User: I want to understand a binding site that asks for two kinds of chemistry at once. It has an exposed strand with greasy and aromatic side chains, and beside it helices that carry many acidic groups. A binder has to cover the grease without stranding charges, and answer the acids without losing its fit. The target is citrate lyase holo-[acyl-carrier protein] synthase from Lactobacillales, and the binder is a 68-residue miniprotein.
Target sequence: MSNTTLFTEGERVTLAEMLEVREKRVAIQRELLSSQKEDSLLMALMNIPGPIKNNQQLEAVFTEVLERIEEVLGNHLPQASLYRNLKTGAEYYFLSPLTPAQLKEKMVMIEETHPFGRLFDLDVLWMEGNDLKSISRTELGLNTRRCFICNRDAKDCGRSRRHTIEEMQDAISKIIQEGSDQLHD
Starting design: MKELKGFLIRIDAERPRFAVVNSDAEGSTYAALYEEDGYLKVVGPFESHQEARRYAMAVYRELERRLQ

Backbone model:
């Protein structure tokens, strides 16, 4: 189904609001990890181009991936999780007793195999003393994230501004349509 | 976990959200936490994180509907 409202319905988000929420996310990450210093933290976000970062359709996509996260992680006795549904994007935080490497490998598998997985950053963090640390795919010997359109390294592709916002939105719409058909059959 | 529960509930009072926390020291039961009308609600125990999260999401959807 065409989702032309996917990027036009919802509240527009300013740069200042994005900067503010990024600071709040770090504060939440630190608080959760300080309460359970031996745990690893999943931080789940969607990568949505354009000024509309969230709406009912995008949140529905987000919650489909939350179901998969639960299937993968719920049996490892997590300590806490937190869901926030904001105009700046839905956010999911999940404290797991898995090591950072174990958690990251599972999250990369979701990013690569779930129909909506490519839309997500499933970041893994932990605390060493007062230092908030993260683990990358390359530290595990895994391939970096790929662009939706050209299959180049996603970070390099975005940095070079190789694709317009509209082109990225069109690619995301196709992923969502195809994934929705697949998940609801 | 009291301090974490308070933090999780109060970090964004303007939008519906929820948390799920382990509800005992052995780590086998869970509670769903959410704010309704300015009050912390704590529901449980649930036998799994999944059960607690599904309950919390259902409550969250109803609270979101009332705000619209």
């Amino acid at each position: 189904m065409s989702n032309t409202t996917l990027f036009t319905e919802g509240e527009r988000v300013t740069l200042a609001e994005m900067l503010e929420v990024r600071e709040k996310r770090v504060a939440i990450q630190r608080e959760l990890l300080s309460s359970q210093k031996e745990d690893s933290l999943l931080m789940a976000l969607m990568n949505i181009p354009g000024p509309i970062k969230n709406n009912q359709q995008l949140e529905a996509v987000f919650t489909e991936v939350l179901e998969r996260i639960e299937e993968v992680l719920g049996n490892h006795l997590p300590q806490a999780s937190l869901y926030r549904n904001l105009k700046t994007g839905a956010e999911y935080y999940f404290l797991s007793p898995l090591t950072p490497a174990q958690l990251k490998e599972k999250m990369v598998m979701i990013e690569e195999t779930h129909p909506f997985g490519r839309l997500f950053d499933l970041d893994v963090l932990w605390m060493e003393g007062n230092d908030l640390k993260s683990i990358s795919r390359t530290e595990l010997g895994l391939n970096t994230r790929r662009c939706f359109i050209c299959n180049r390294d996603a970070k390099d592709c975005g940095r070079s501004r190789r694709h317009t916002i509209e082109e990225m939105q069109d690619a995301i719409s196709k992923i969502i349509q195809e994934g929705s058909d697949q998940l609801h059959d | 976990m009291k301090e974490l529960k308070g933090f999780l509930i109060r970090i964004d009072a303007e939008r519906p959200r929820f948390a799920v926390v382990n509800s005992d020291a052995e780590g086998s039961t869970y509670a769903a936490l959410y704010e309704e009308d300015g009050y912390l609600k704590v529901v449980g125990p649930f036998e799994s994180h999944q059960e607690a999260r599904r309950y919390a999401m259902a409550v969250y959807r109803e609270l979101e509907r009332r705000l619209q």
How does the starting design sit on the target?

Model: Its second strand runs along the target's strand, pairing backbone to backbone with Gln79, Ser81 and Tyr83. Its first strand reaches the target's Ile28, Glu31 and Leu82. Its second helix sets arginines against the target's Glu59, Glu67 and Glu70. Everything here, shapes and outcomes alike, comes from computed models judged at the interface, not from measurements.

User: Start with the paired strand. What about N22Q?

Model: The binder's Asn22 pairs through its backbone with the target's Gln79 and also rests against it. The candidate is a predicted loss, so Asn22 stays. Gln22 only grazes Gln79 and Ala80, and the whole pose shifts, with the binder's Leu8 coming away from Leu82. Both side chains are polar amides, so the extra length of glutamine is the likelier problem.

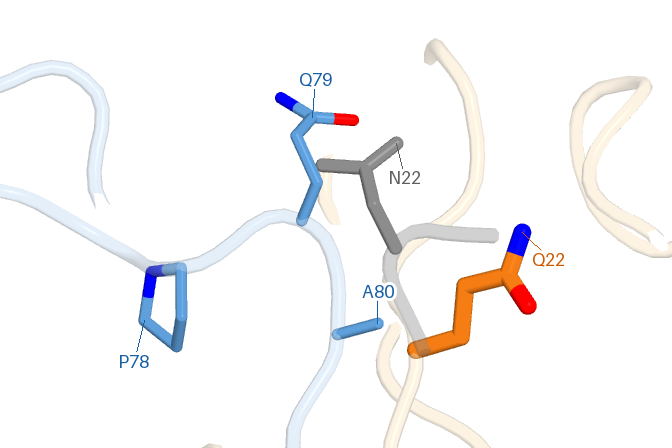
Close-up of N22Q, with the old side chain gray, the new one orange, and the target's Pro78, Gln79 and Ala80 blue. These views use one predicted model apiece and draw its polar contacts as dashes; only those that persist from model to model count as bonds in the text.

User: Next, three changes together: F18L, R53M and R54K.

Model: Phe18 pairs with the backbone of the target's Tyr83 and lies against its side chain. Arg53 forms salt bridges with Glu67 and Glu70, and Arg54 forms one with Glu67. Together the changes bring a large predicted loss, and the working design stands. The model finds no dependable placement for this candidate, so there are no new contacts to read. Losing an aromatic ring and a positive charge may both matter, but the trio can't be separated.

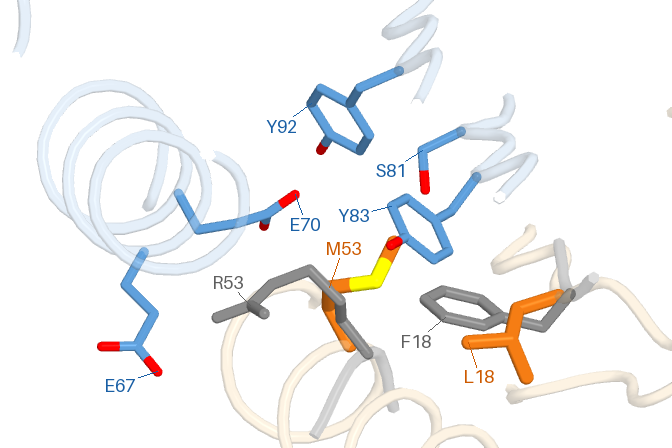
Close-up of F18L and R53M, with the target's Glu67, Glu70, Ser81, Tyr83 and Tyr92.

User: And F7R with R54Y and Y60V?

Model: In the working design, Phe7 covers the target's Ile28 and Glu31, while Arg54 holds its salt bridge with Glu67. Tyr60 hydrogen-bonds with Glu59 and Asn85 and leans on Tyr83. The model again fails to settle on a placement, and the predicted loss is large; nothing is carried forward. One plausible factor is that Tyr54 has no charge to offer Glu67, though any of the three could be responsible.

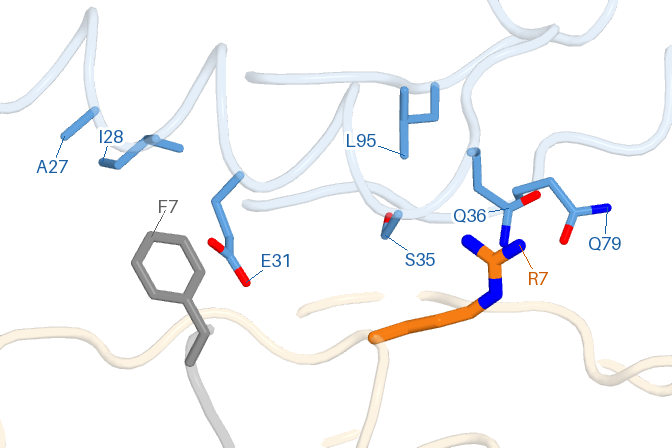
Close-up of F7R, the variant laid onto the earlier design's pose, with the target's Ala27, Ile28, Glu31, Ser35, Gln36, Gln79 and Leu95.

User: Suppose only the helix changes: Q50N and R54N.

Model: Gln50 rests on the target's Glu70, with a hydrogen bond from its own backbone, and Arg54 pairs with Glu67. This candidate is also a large predicted loss, so both residues remain. No trustworthy pose emerges. Asn54 is neutral and shorter than arginine, which probably leaves Glu67 unanswered, but the share due to Asn50 is unknown.

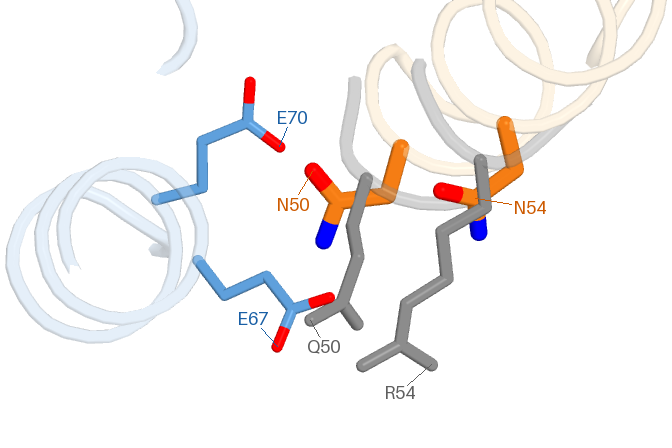
Close-up of Q50N and R54N, with the target's Glu67 and Glu70.

User: What about D12N together with S23I?

Model: Asp12 makes a salt bridge with the target's Arg84, while Ser23 has no lasting contact. The pair gives a predicted gain, and both changes enter the working design. The contacts don't explain why: Asn12 merely grazes Leu82, Ile23 still touches nothing steadily, and the salt bridge is gone. The binder's Arg17 now sits close to Arg84, two positive charges side by side. Leu4 picks up Ala80 and Leu95.

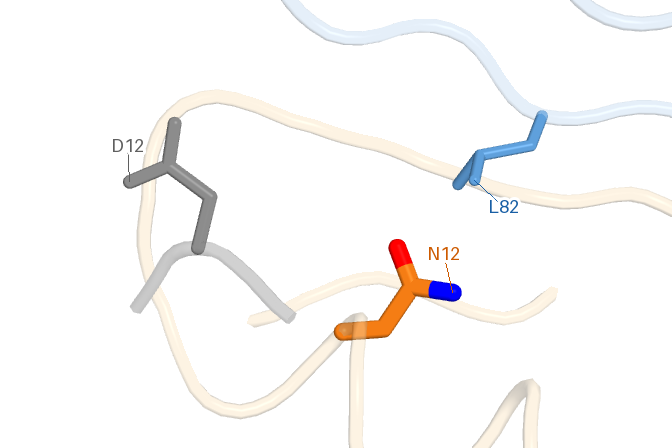
Close-up of D12N, the old binder laid onto the new pose, with the target's Leu82.

User: On that new working design, try I11M, P16H and R54L.

Model: Ile11 lies against the target's Leu82, Pro16 pairs through its backbone with Asn85, and Arg54 still bridges to Glu67. The result is a large predicted loss, and the three are dropped. Met11 actually touches more, reaching Lys24, Ile28, Leu82 and Arg84, and His16 keeps the backbone pairing. Leu54 only brushes Glu67. The missing charge there is a reasonable suspect, not a proven one.

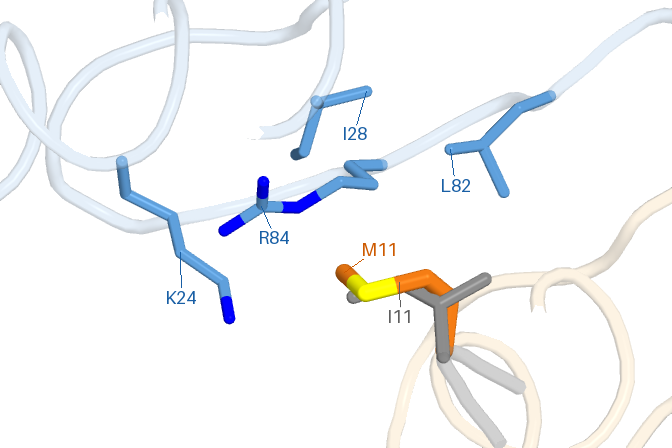
Close-up of I11M, with the target's Lys24, Ile28, Leu82 and Arg84.

User: Now L8V, P16N and R17E.

Model: Leu8 skims the target's Leu32 and Ala80, Pro16 has its backbone pairing with Asn85, and Arg17 crowds Arg84 with like charge. This candidate is a predicted gain, so all three changes are kept. Glu17 forms a salt bridge with Arg84 and also touches Leu82. Asn16 keeps the pairing and adds side-chain contact with Asn85, while Val8 has no steady partner. The pose shifts as well, and Phe7 leaves Ile28. Swapping a like charge for an opposite one fits the gain, but the three changes were never tested apart.

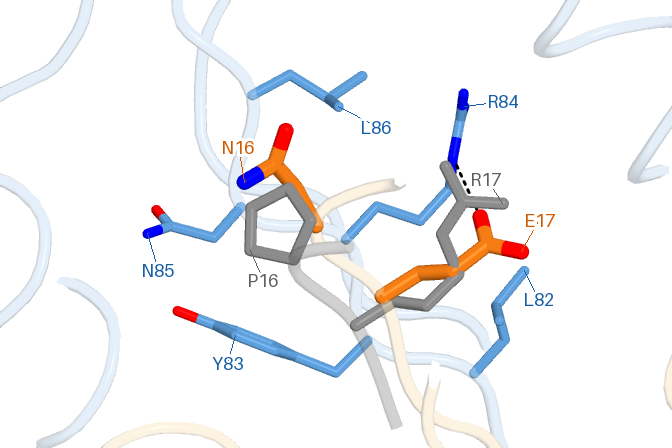
Close-up of P16N and R17E, with the target's Leu82, Tyr83, Arg84, Asn85 and Leu86.

User: Then F18E, S28N and M57S?

Model: Phe18 and Met57 both lie against the target's Tyr83, Phe18 with its backbone pairing as well, and Ser28 just reaches Ser35. The three together are a large predicted loss, and the working design is unchanged. The model can't place this candidate reliably. Putting a charge and a small polar group where two greasy side chains met Tyr83 is a likely cause, though the changes came as a set.

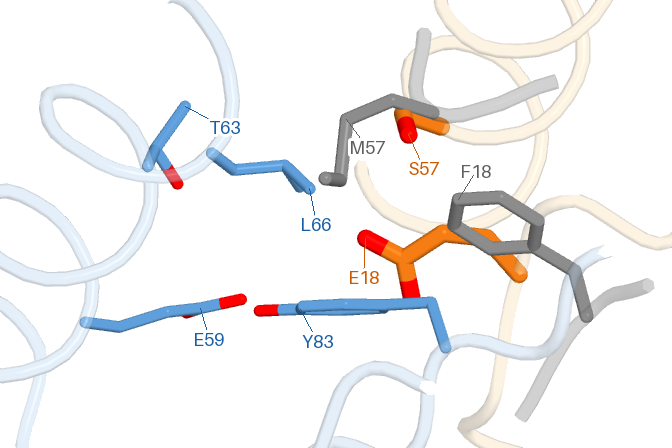
Close-up of F18E and M57S, the variant laid onto the earlier design's pose, with the target's Glu59, Thr63, Leu66 and Tyr83.

User: A single change on the first helix: L33F.

Model: Leu33 has only a glancing contact with the target's Glu31. The prediction is essentially level, and Leu33 stays. Phe33 finds no steady contact of its own, while the binder's Lys5 moves onto Leu77. With so little resting on this side chain, a bigger greasy one probably has little to change.

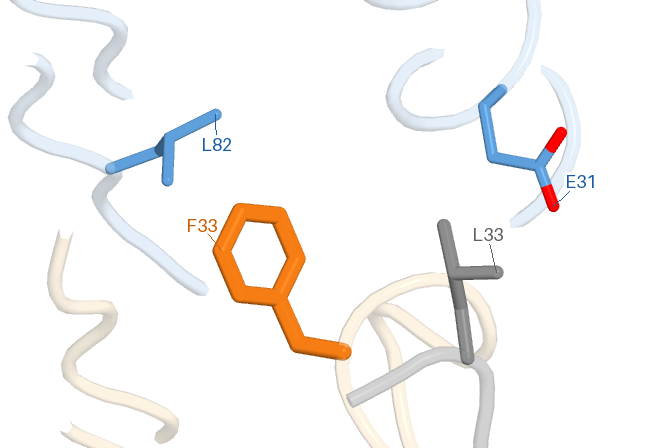
Close-up of L33F, with the target's Glu31 and Leu82.

User: How about R15K with V20T?

Model: Arg15 skims the target's Leu86, and Val20 pairs backbone to backbone with Ser81. No real change is predicted, so neither is adopted. Lys15 behaves much like Arg15. Thr20 keeps the pairing and adds side-chain hydrogen bonds to Ser81, but elsewhere Arg61 loses its hydrogen bond to Thr63. New hydrogen bonds needn't mean a better predicted interface, perhaps because a polar group gives up water to make them.

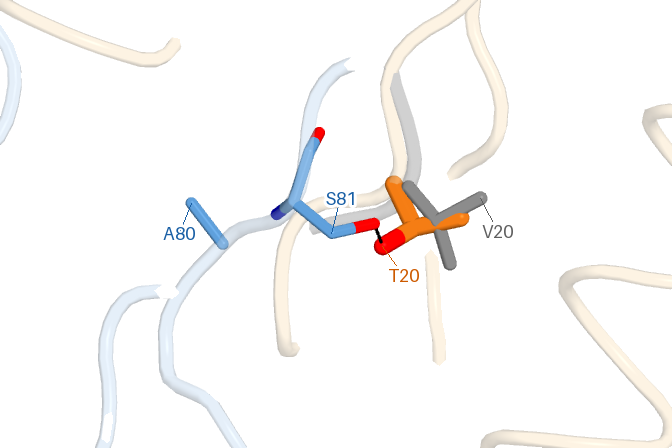
Close-up of V20T, with the target's Ala80 and Ser81.

User: And Y30N?

Model: Tyr30 rests against the target's Ala80. This one comes out about even in the prediction, and Tyr30 is retained. Asn30 gives up that contact and only just meets Leu32. Tyr30 seems to contribute little in this pose, although the contacts alone wouldn't have told us so.

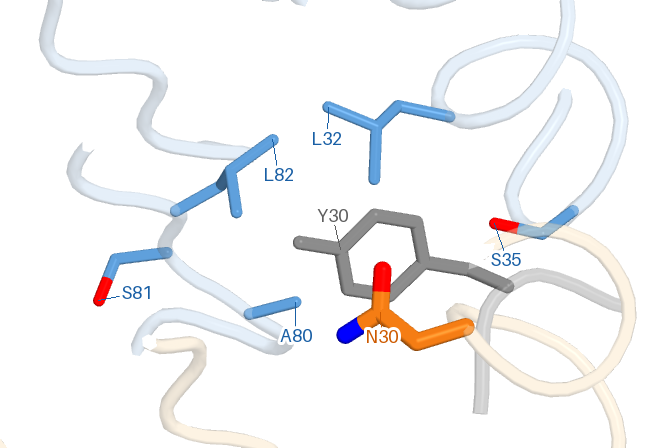
Close-up of Y30N, with the target's Leu32, Ser35, Ala80, Ser81 and Leu82.

User: Back to position 16, with N16Y and S28N.

Model: Asn16 pairs with the target's Asn85 and touches it with its side chain; Ser28 is still only near Ser35. A large predicted loss follows, and both changes are set aside. Tyr16 keeps both kinds of contact with Asn85, yet the pose moves. Asn22 comes off Gln79, and Glu64 loses its hydrogen bond to Asn85. Tyrosine's bulk may push the binder out of place, but Asn28 came with it.

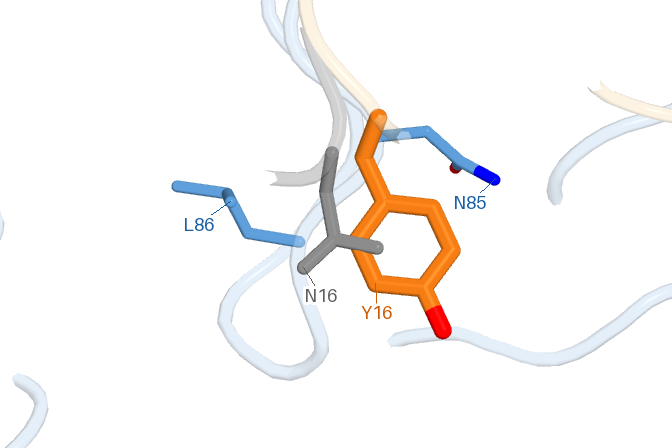
Close-up of N16Y, with the target's Asn85 and Leu86.

User: Next, F7M, M57W and R61K.

Model: Since the pose moved, Phe7 has had no steady contact with the target. Met57 covers Tyr83, and Arg61 has a salt bridge with Glu59 and a hydrogen bond to Thr63. The trio is a large predicted loss and goes no further. Met7 now meets Leu32, Trp57 spans Glu59 and Tyr83, and Lys61 holds the salt bridge but not the bond to Thr63. The pose shifts again. Tryptophan's size may be part of it, but the contacts don't single out a culprit.

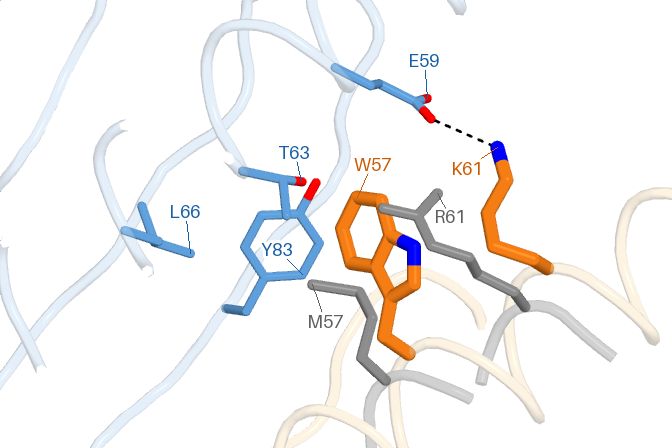
Close-up of M57W and R61K, with the target's Glu59, Thr63, Leu66 and Tyr83.

User: Something smaller: K5Q.

Model: Lys5 has no lasting contact with the target. The predicted effect is negligible, so Lys5 stays. Gln5 does settle against Leu77, but a polar side chain beside a greasy one probably adds little.

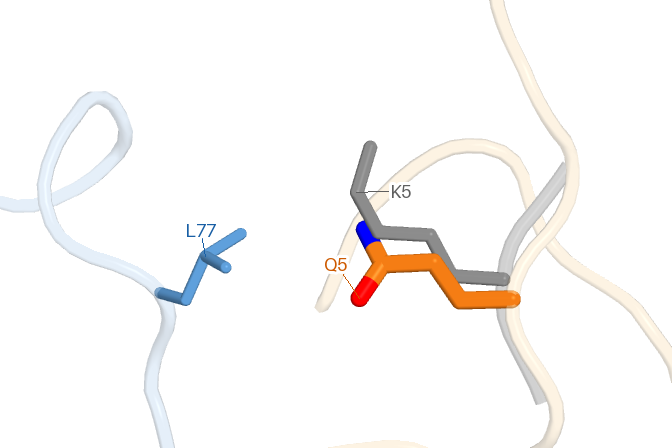
Close-up of K5Q, with the target's Leu77.

User: What does F7Q do on its own?

Model: Phe7 again starts without a steady partner on the target. Even so, this single change is a large predicted loss, and Phe7 remains. Gln7 gains contact with Glu31 and Ser35, but the pose shifts and Asn22 lets go of Gln79. Swapping a greasy ring for a polar chain appears costly here, for reasons the direct contacts of Phe7 don't reveal.

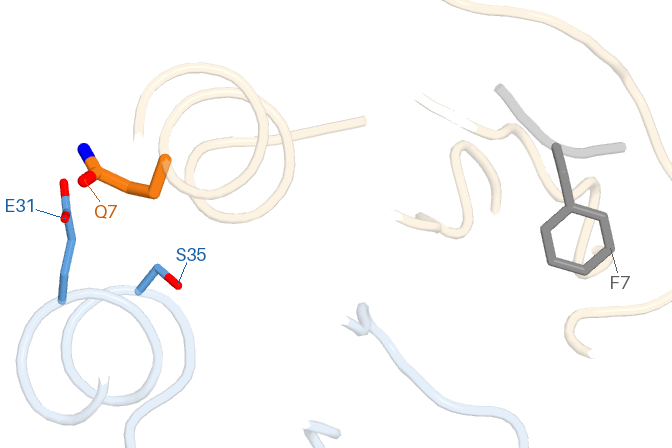
Close-up of F7Q, the old binder laid onto the new pose, with the target's Glu31 and Ser35.

User: And A19F, also alone?

Model: Ala19 has only light contact with the target's Ser81 and Leu82. The change is a predicted gain, and Phe19 joins the working design. It lies firmly against Leu82, and Tyr30 now reaches Ser35, while Tyr34 lets go of Leu82. A large greasy side chain probably covers Leu82 better than a small one can.

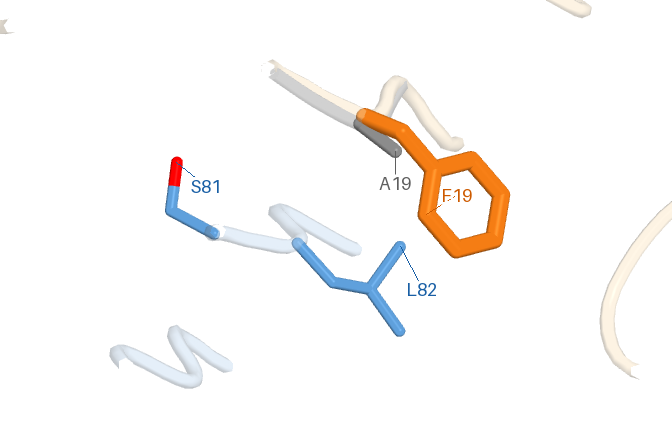
Close-up of A19F, with the target's Ser81 and Leu82.

User: Nearby, what about V21T?

Model: Val21 grazes the target's Gln79 and Ala80. The prediction hardly moves, and Val21 is kept. Thr21 grazes the same two residues. The two side chains are close in size, so with such light contact the added polarity probably matters little.

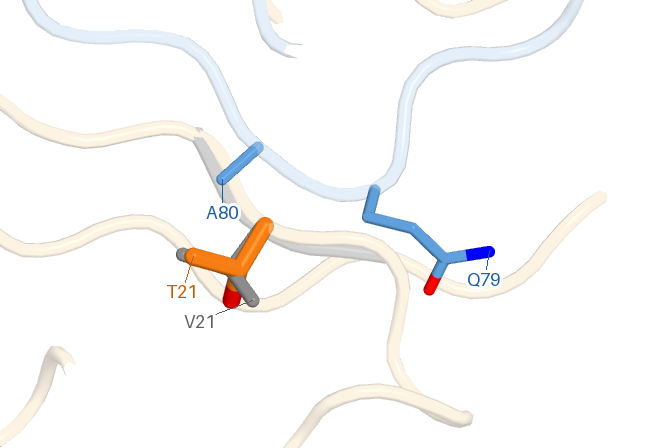
Close-up of V21T, with the target's Gln79 and Ala80.

User: One more look at position 18: F18H.

Model: Phe18 still pairs with the target's Tyr83 and lies against its ring. F18H alone is a large predicted loss, so Phe18 stays. His18 keeps both the pairing and the contact, but Thr29 loses its hydrogen bond to Ser35, Gln50 loses one to Glu67, and Tyr60 leaves Asn85. Histidine is aromatic but more polar than phenylalanine, which may suit this spot less well.

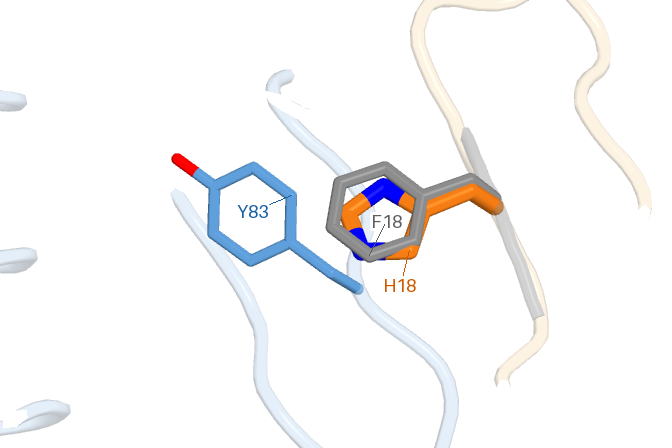
Close-up of F18H, with the target's Tyr83.

User: So which design is best overall?

Model: It is the working design that took in A19F. It differs from the start by L8V, D12N, P16N, R17E, A19F and S23I, and the total is a large predicted gain.
Final design: MKELKGFVIRINAERNEFFVVNIDAEGSTYAALYEEDGYLKVVGPFESHQEARRYAMAVYRELERRLQ

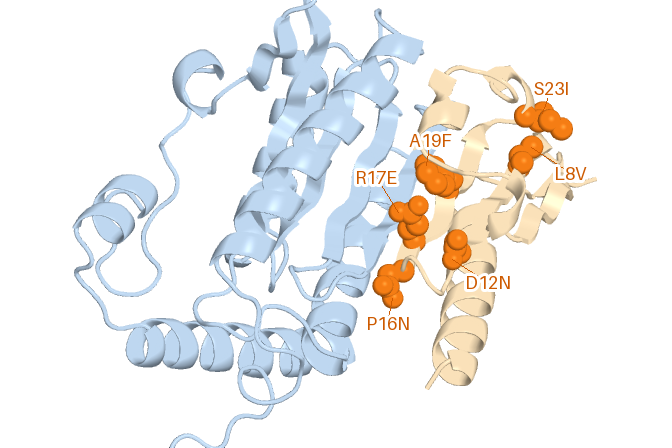
The whole final complex, with the target pale blue, the binder pale orange, and the side chains that differ from the start shown as orange spheres.

User: What, then, does this target want from a binder?

Model: The predictions favor a binder strand, residues 16 to 22, paired along the target's Gln79 to Asn85. Position 18 wants phenylalanine against Tyr83: leucine, glutamate and histidine all came with large predicted losses, and histidine did so alone. Position 19 wants a large greasy side chain over Leu82. Position 22 favors asparagine over the longer glutamine. At 17, glutamate suits Arg84 by charge, and at 16 asparagine suits Asn85, though those two arrived together with L8V.

On the second helix, the models favor keeping Arg53, Arg54 and Arg61 facing Glu67, Glu70 and Glu59. Every candidate that altered one of them lost heavily, but always alongside other changes, so the value of each arginine remains an inference. The same doubt covers Gln50, Met57 and Tyr60. Phe7 is clearer: glutamine alone was costly there, even without a steady contact to explain it.

Positions 5, 21, 30 and 33 look tolerant of the single changes tried, and 15 and 20 of the pair tried together. What the predictions advise against is polar or charged replacements at Phe18, a polar one at Phe7, and like charge beside Arg84. They also warn against counting contacts as proof: several candidates gained some and still lost ground.